The site on this ferroxidase from Cryptococcus posed a mixed chemical problem. Acidic side chains lay beside aromatic and small aliphatic ones on a surface of helices and loops, so a binder had to cover nonpolar groups without leaving nearby charges buried and unpaired.

Target sequence: MLAAKNCLNKSLRALRPLTERSASPVIARSARASPLLRSRATSARTPPTSTLSHDEYEHVSERDMETLNESLEIFCEDFGNGNWEIEYSSGVLNLTLPPYGTYVLNKQPPNLQIWMSSPVSGPSRFEYINGSWVHHRKEGVKLGELLSGELKEILEKSGNEAAAGVWDGVGLP

The binder was a nanobody (VHH) of 115 residues, with this starting sequence: QLQLVESGGGLVQAGGSMRLSCAASRNTYDFIVGWHRQAPGKQRELVAKIFRKTTAYADSVKGRFTISRDNTKNTVYLQMNSLKVEDTAVYYCAAFEGAIDRDYWGQGTQVTVSS

Backbone model:
């Protein structure tokens, strides 16, 4: 009888698909290829692989860095036991997760990119394409999904496995 | 040893709004608290859940429903906006206490959305 109740109790936890479904799609911007912006010359720019203007880049990058900051403040508060910290200042986001390491994400306006240094996957660069930050070289790899997946693994290693099932990721597509 | 009482259900027209309440007999901040629903002839499904300040939603309700809590009243809320006929169901509050691997369920409250 106790074993049957324990199996039933595990059923509630087994409904984890909800935490793996980040169904908050950012509406894809209808953006054309943006110019490569190493100089601020007034001449027409060659678009980069993303179709963003510099003003559009600044808007979407700051919006999404603030989304990360707000989401990860809650993440650190709920799961970090006082030992995890986040700081966002001057376009640089530092997420400190002892003993697992430190993430650094920073805006890179000359390239219209966000760069990430991950203690799990190493350095990555992302471009904004169709409403998502997409990895510079790896097909189909998105910043939101990559970061969310790595942080879910950290939650599991940290002894937060049951609660990791409630976390829906960083809130980026 | 934990009692959950749902309230706030009833009849509402499609497009309308309704707020459900789940009053707990003690603090559930460290519980995973969720709303589930069961339509006639269907399996019970998770709608939304909350742990401390962290929330998650089923795809079918994302953007329309909001789960929240008031720890001073030991109450978790489900704000339901832009209601559709397919949201008609009995809504159950459930809480999972991870420390002892135990769940608790309320008796349910009927929500009926008319066209």
């Amino acid at each position: 009888m106790l074993a049957a109740k324990n199996c039933l109790n595990k059923s509630l936890r087994a409904l984890r698909p909800l935490t793996e479904r980040s169904a908050s799609p950012v509406i894809a911007r209808s953006a054309r290829a943006s110019p490569l912006l190493r100089s601020r010359a007034t001449s027409a720019r060659t678009p980069p692989t993303s179709t963003l203007s510099h003003d559009e880049y600044e808007h979407v990058s700051e919006r999404d860095m603030e989304t990360l900051n707000e989401s990860l403040e809650i993440f650190c508060e709920d799961f970090g036991n006082g030992n995890w910290e986040i700081e966002y200042s001057s376009g640089v986001l530092n997420l400190t997760l002892p003993p697992y390491g430190t993430y650094v994400l920073n805006k890179q306006p000359p390239n219209l990119q966000i760069w990430m240094s991950s203690p799990v996957s190493g350095p990555s660069r992302f471009e904004y394409i169709n409403g998502s930050w997409v990895h510079h070289r790896k097909e189909g790899v998105k910043l939101g999904e990559l970061l969310s997946g790595e942080l879910k693994e950290i939650l599991e290693k940290s002894g937060n496995e049951a609660a990791a099932g409630v976390w829906d990721g960083v809130g980026l597509p | 040893q934990l009692q959950l009482v749902e309230s706030g259900g009833g009849l509402v027209q499609a497009g309308g709004s309704m707020r459900l309440s789940c009053a707990a007999s003690r603090n559930t901040y460290d519980f995973i608290v969720g709303w589930h629903r069961q339509a006639p002839g269907k399996q019970r499904e998770l709608v939304a859940k909350i742990f401390r300040k962290t929330t998650a939603y089923a795809d079918s309700v994302k953007g329309r429903f909001t789960i929240s809590r008031d720890n001073t009243k030991n109450t978790v809320y489900l704000q339901m906006n832009s209601l559709k006929v397919e949201d008609t169901a009995v809504y159950y509050c459930a809480a999972f206490e991870g420390a002892i691997d135990r769940d608790y369920w309320g008796q349910g409250t009927q929500v009926t959305v008319s066209s």

All structures and effects on binding were a prediction model's estimates, presumably sensible but never measured. Numbering was sequential along each chain and followed no antibody scheme. Each variant carried one binder mutation and was compared with the template, the best design up to that point.

## Position 53, arginine

Arginine in place of Lys53, in CDR2, was predicted to be severely damaging. The lysine had formed a salt bridge with target Glu77, and its backbone had hydrogen-bonded to target Asp78. With arginine, the nanobody could not be placed reliably on the target. Since arginine retained both the charge and the backbone, the contacts did not explain the result. The starting design remained the template.

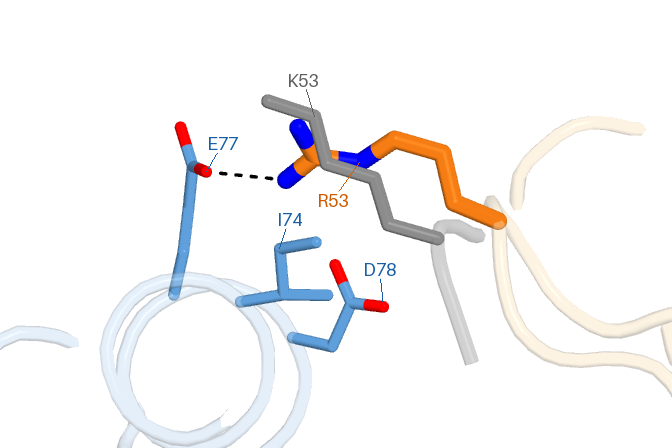
Arginine (orange) in place of Lys53 (gray), with target Ile74, Glu77 and Asp78 in blue. Only one of the repeated predictions is pictured each time, with dashes for its possible hydrogen bonds; a bond that most other predictions lack is treated as absent in the text.

## Position 103, glutamate

With glutamate in place of Asp103, in CDR3, the nanobody was predicted to bind better. The aspartate had only grazed target Asn9 and Leu12, and the glutamate made similarly faint contact with target Lys10. The binding pose shifted, which may have mattered more than these marginal contacts. Glu103 was carried forward.

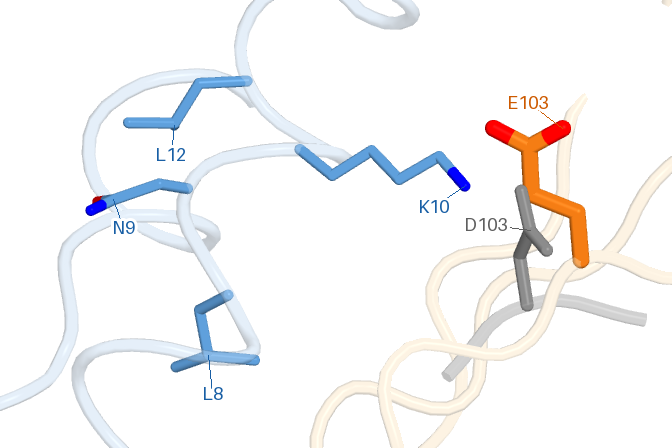
Glutamate in place of Asp103, with target Leu8, Asn9, Lys10 and Leu12.

## Position 98, glutamine

Glutamine in place of Gly98, in CDR3, was predicted to be advantageous. The glycine had brushed target Ala4, Cys7 and Leu8, whereas the glutamine rested against target Ala162. As the pose adjusted, binder Phe51 gained contact with target Ala163, binder Ala56 with target Val166, and binder Phe96 with target Leu12. A side chain long enough to reach the helix around Ala162 plausibly helped seat the whole interface. This variant became the template.

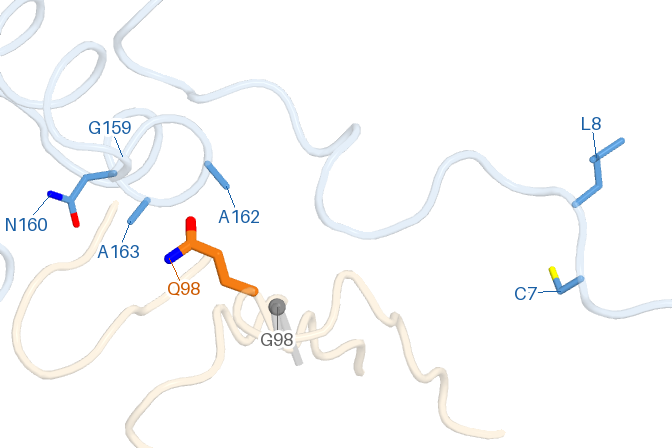
Glutamine in place of Gly98, with target Cys7, Leu8, Ala162 and Ala163.

## Position 101, valine

Valine in place of Asp101, in CDR3, scored about level with the template. The aspartate had formed a salt bridge with target Arg13, while the valine found no lasting partner. That bridge apparently contributed little, as is common for ion pairs that compete with water. Asp101 was retained.

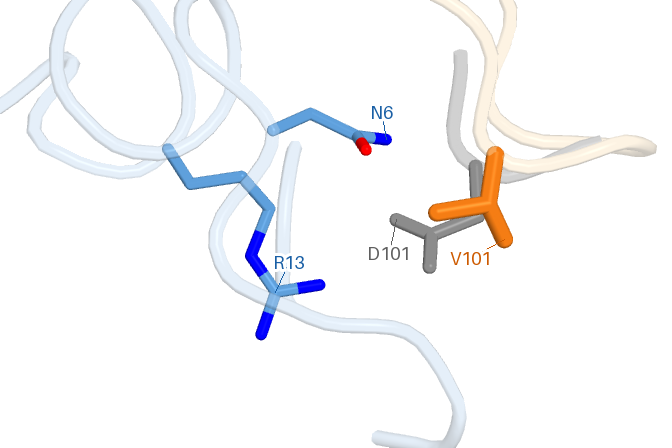
Valine in place of Asp101, with target Asn6 and Arg13.

## Position 97, lysine

The predicted effect of lysine in place of Glu97, in CDR3, was negative. Neither residue contacted the target consistently, but their neighbours changed. Binder Gln98 gained a hydrogen bond to the backbone of target Ala162, while binder Phe96 lost target Leu12 and binder Asp101 lost its bridge to target Arg13. The charge reversal may have acted indirectly by disturbing the loop. The mutation was dropped.

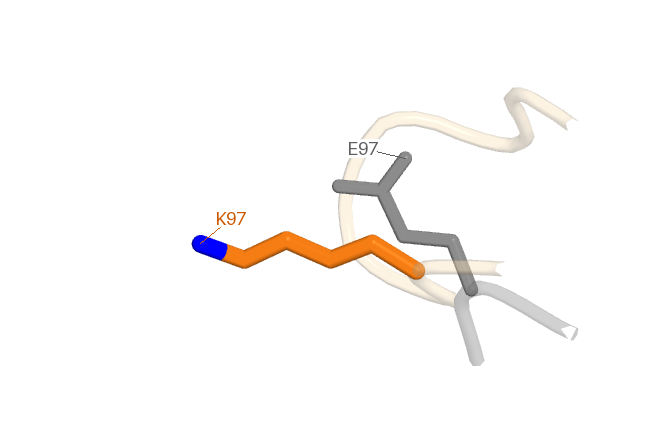
Lysine in place of Glu97, with no target residue near enough to draw.

## Position 52, serine

The variant with serine in place of Arg52, in CDR2, was expected to be a much weaker binder. The arginine had lain against target Asp78 and hydrogen-bonded to its backbone; without it, no dependable arrangement of the complex emerged. Serine was probably too short to make these contacts, and it also removed a positive charge beside an acidic stretch. Arg52 stayed.

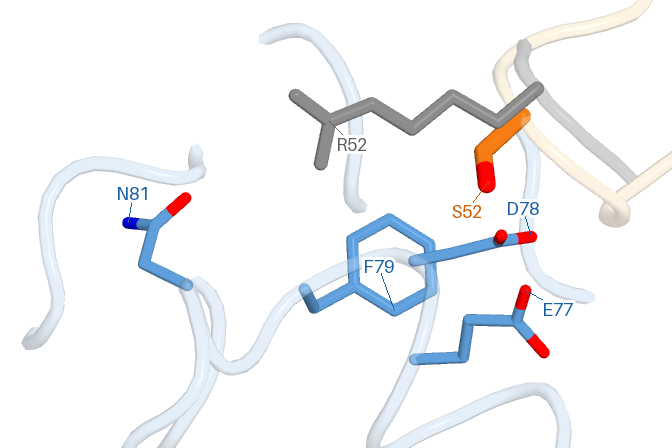
Serine in place of Arg52, laid onto the template's pose, with target Glu77, Asp78, Phe79 and Asn81.

## Position 56, lysine

Lysine in place of Ala56, in CDR2, scored above the template. The alanine had touched target Val166, and the lysine kept that contact while extending to target Asp168. Its long hydrocarbon stem and positive tip seemed to suit a valine lying near an acid, although no salt bridge was seen there. The pose moved, and the bridge between binder Asp101 and target Arg13 disappeared. Lys56 joined the template.

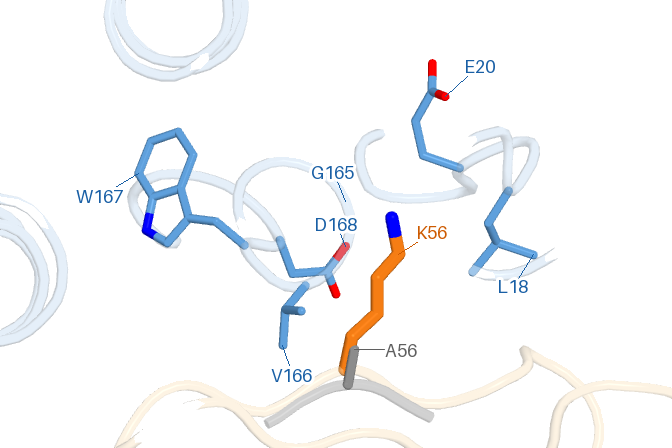
Lysine in place of Ala56, with target Gly165, Val166, Trp167 and Asp168.

## Position 49, isoleucine

With isoleucine in place of Lys49, in CDR2, the nanobody was predicted to bind worse. Both side chains met target Val166, but isoleucine could not supply the lysine's hydrogen bond to the backbone of target Gly165. In the altered pose, Ile49 and binder Ile32 touched target Leu12, and binder His36 and Leu46 reached target Ser11. Meanwhile, binder Lys62 lost its salt bridge with target Asp168. The new contacts near the target's N-terminus apparently did not repay the lost polar ones, and Lys49 was kept.

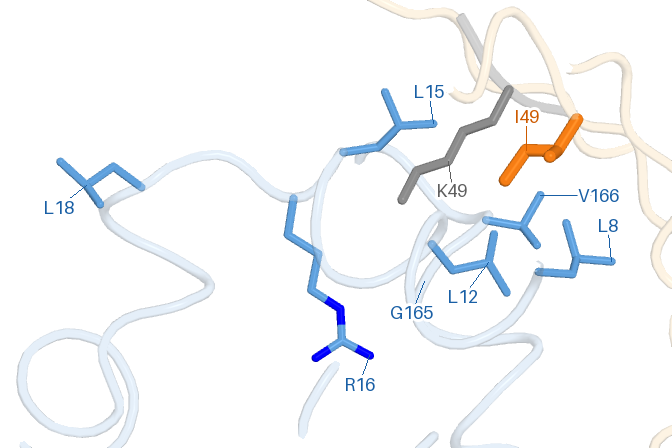
Isoleucine in place of Lys49, with target Leu12, Leu18, Gly165 and Val166.

## Position 53, arginine on the later template

Arginine in place of Lys53, now alongside binder Lys56, Gln98 and Glu103, was predicted to be tolerated, with no clear gain. In a shifted pose, it preserved the salt bridge with target Glu77 and the backbone hydrogen bond to target Asp78, and also leaned on target Ile74. Arginine could therefore fit here, and its earlier penalty seemed to depend on the rest of the binder, perhaps because the starting design was less securely seated. The template kept its lysine.

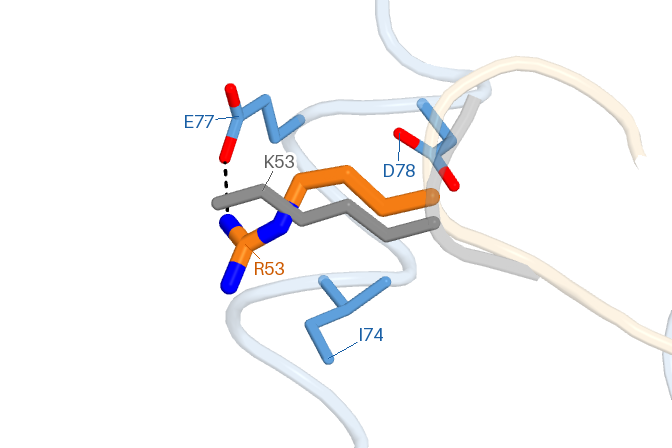
Arginine in place of Lys53, with target Ile74, Glu77 and Asp78.

## Position 55, valine

The predicted effect of valine in place of Thr55, in CDR2, was neutral. The threonine had skimmed target Val166 and Asp168; after a shift in pose, the valine skimmed only Val166. The two side chains were similar in shape, so the result suggested that the hydroxyl did little for the interface. Thr55 remained.

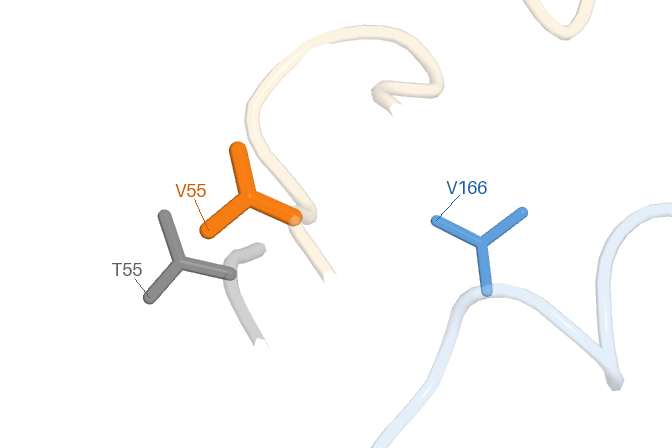
Valine in place of Thr55, with target Val166.

## Position 103, leucine

The variant with leucine in place of Glu103 was predicted to bind about as well as the template. By now the glutamate had no persistent target contact, and the leucine made none either, although binder Lys56 gained a hydrogen bond to the backbone of target Gly165. A negative charge at this position thus appeared unnecessary in this template. Leucine was not adopted.

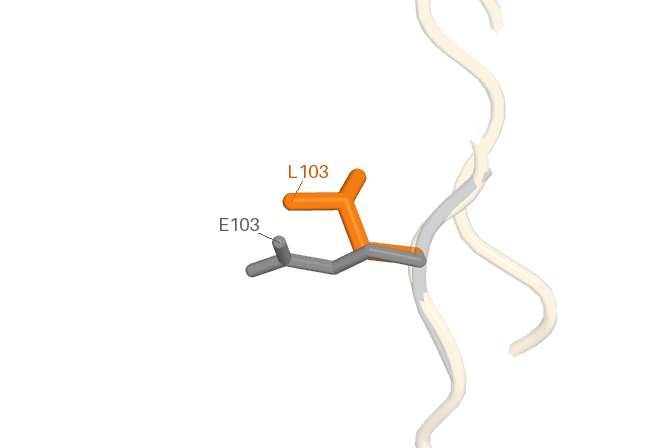
Leucine in place of Glu103, with the template laid onto the new pose and no target residue in drawing range.

## Position 101, proline

Proline in place of Asp101 was predicted to be tolerated, without benefit. The aspartate had already lost its partner, and the proline likewise held no steady contact, though the pose changed. Together with the valine result, this suggested a permissive position that could accept even a constrained backbone. The template was unchanged.

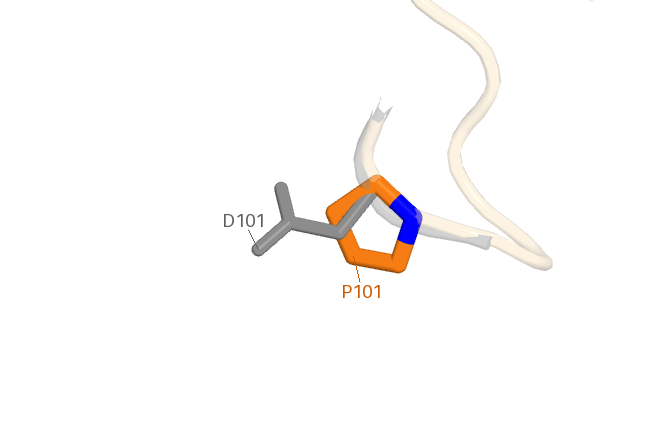
Proline in place of Asp101, with the template laid onto the new pose and no target residue close enough to show.

## Position 96, arginine

Arginine in place of Phe96, in CDR3, scored roughly the same as the template. The ring had packed against target Ala162, which the arginine only grazed. As the pose shifted, binder Gln98 moved its packing from target Ala162 to Ala163. The aromatic contact seemed dispensable, possibly because the loop could settle against the helix in another way. Phe96 was retained.

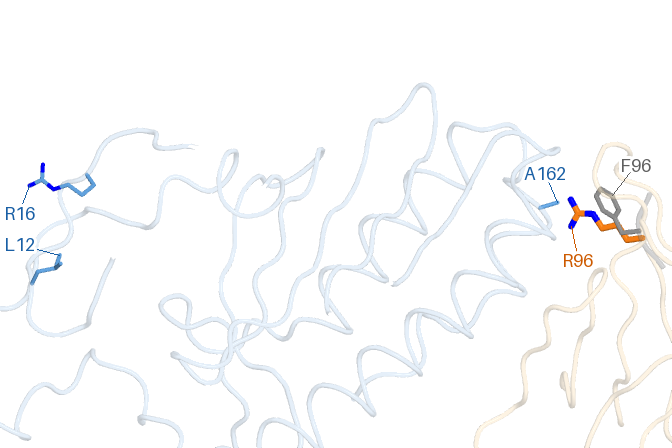
Arginine in place of Phe96, with target Leu12, Arg16 and Ala162.

## Position 102, lysine

With lysine in place of Arg102, in CDR3, the nanobody was expected to be neither a stronger nor a weaker binder. Neither side chain engaged the target steadily, and the charge was conserved. The pose moved and binder Lys56 lost contact with target Asp168 at no evident cost, so that contact alone probably did not explain the benefit of Lys56. Arg102 stayed.

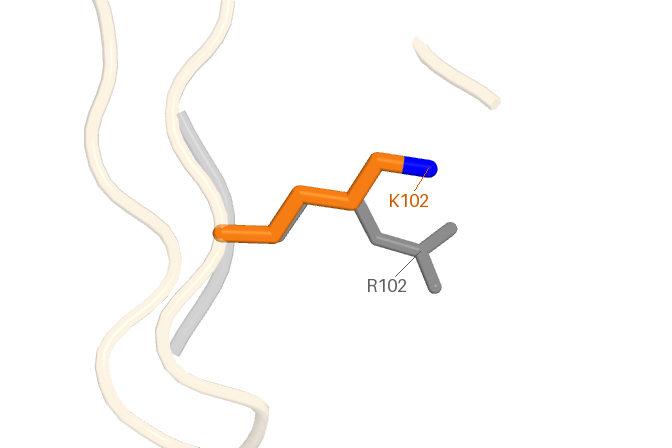
Lysine in place of Arg102, with the template laid onto the new pose and no target residue near enough to draw.

## Position 32, asparagine

Asparagine in place of Ile32, in CDR1, scored far below the template. The isoleucine had covered target Ala162, Ala163 and Val166, and the variant gave no trustworthy pose. Asparagine was of broadly similar size but polar, and these nonpolar side chains presumably offered its amide nothing in exchange for the water it would lose. Ile32 was kept.

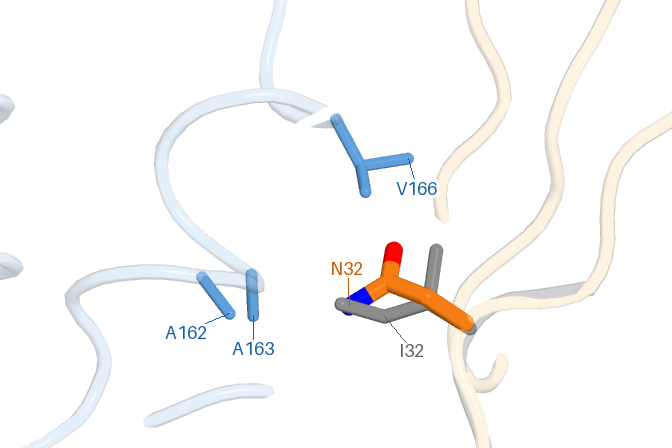
Asparagine in place of Ile32, laid onto the template's pose, with target Ala162, Ala163 and Val166.

## Position 54, leucine

The predicted effect of leucine in place of Thr54, in CDR2, was strongly negative. The threonine had hydrogen-bonded to target Asp78 through both backbone and side chain while nestling against target Phe79, Val166 and Trp167. The leucine variant could not be positioned with confidence. It lacked the hydroxyl and was probably too bulky for the space, though this variant could not separate the two causes. Thr54 remained.

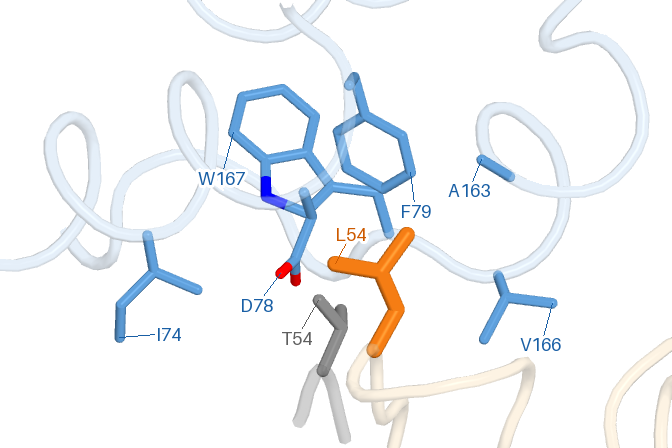
Leucine in place of Thr54, with target Asp78, Phe79, Val166 and Trp167.

## The resulting design

The best design carried lysine in place of Ala56, glutamine in place of Gly98 and glutamate in place of Asp103. It was predicted to bind far better than the starting design, and its interface was modelled with confidence.

Final sequence: QLQLVESGGGLVQAGGSMRLSCAASRNTYDFIVGWHRQAPGKQRELVAKIFRKTTKYADSVKGRFTISRDNTKNTVYLQMNSLKVEDTAVYYCAAFEQAIDREYWGQGTQVTVSS

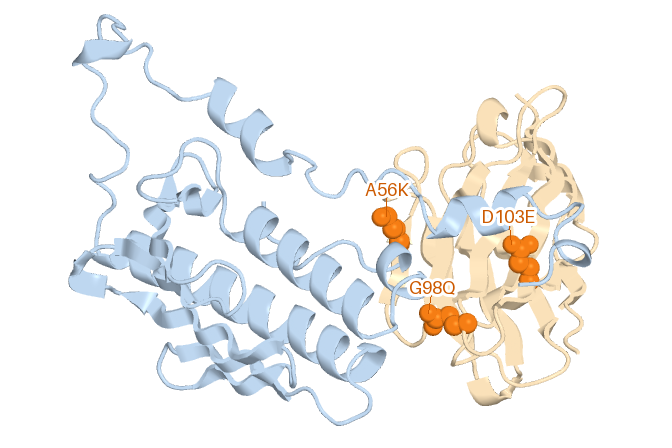
The final complex, with the target in pale blue, the binder in pale orange and the side chains that differ from the start as orange spheres.

## What the target asked of a binder

The predictions favored an interface centered on CDR2 and spanning target Glu77 to Phe79 and Ala162 to Asp168. At binder position 54 they favored a small, hydroxyl-bearing threonine that served polar and nonpolar neighbours at once. Long basic side chains suited the surrounding acids and backbone: binder Arg52 at target Asp78, binder Lys53 at target Glu77, binder Lys49 at target Gly165, and binder Lys56 along target Val166 and Asp168. The nonpolar helix face was best met by a hydrophobic residue at binder position 32, with binder Gln98 packing against target Ala162 and, in the final model, hydrogen-bonding to the backbone of target Ala163. Binder Phe51 covered target Phe79, Ala163 and Val166, and binder Lys62 paired with target Asp168, but neither was varied.

Binder positions 55, 96, 101, 102 and 103 accepted the substitutions tried, while arginine at 53 was tolerated only in the later template. The predictions argued against reversing the charge at 97 or trading the lysine at 49 for a hydrophobic residue, and most strongly against a short side chain at 52, a polar one at 32, or a larger one without a hydroxyl at 54.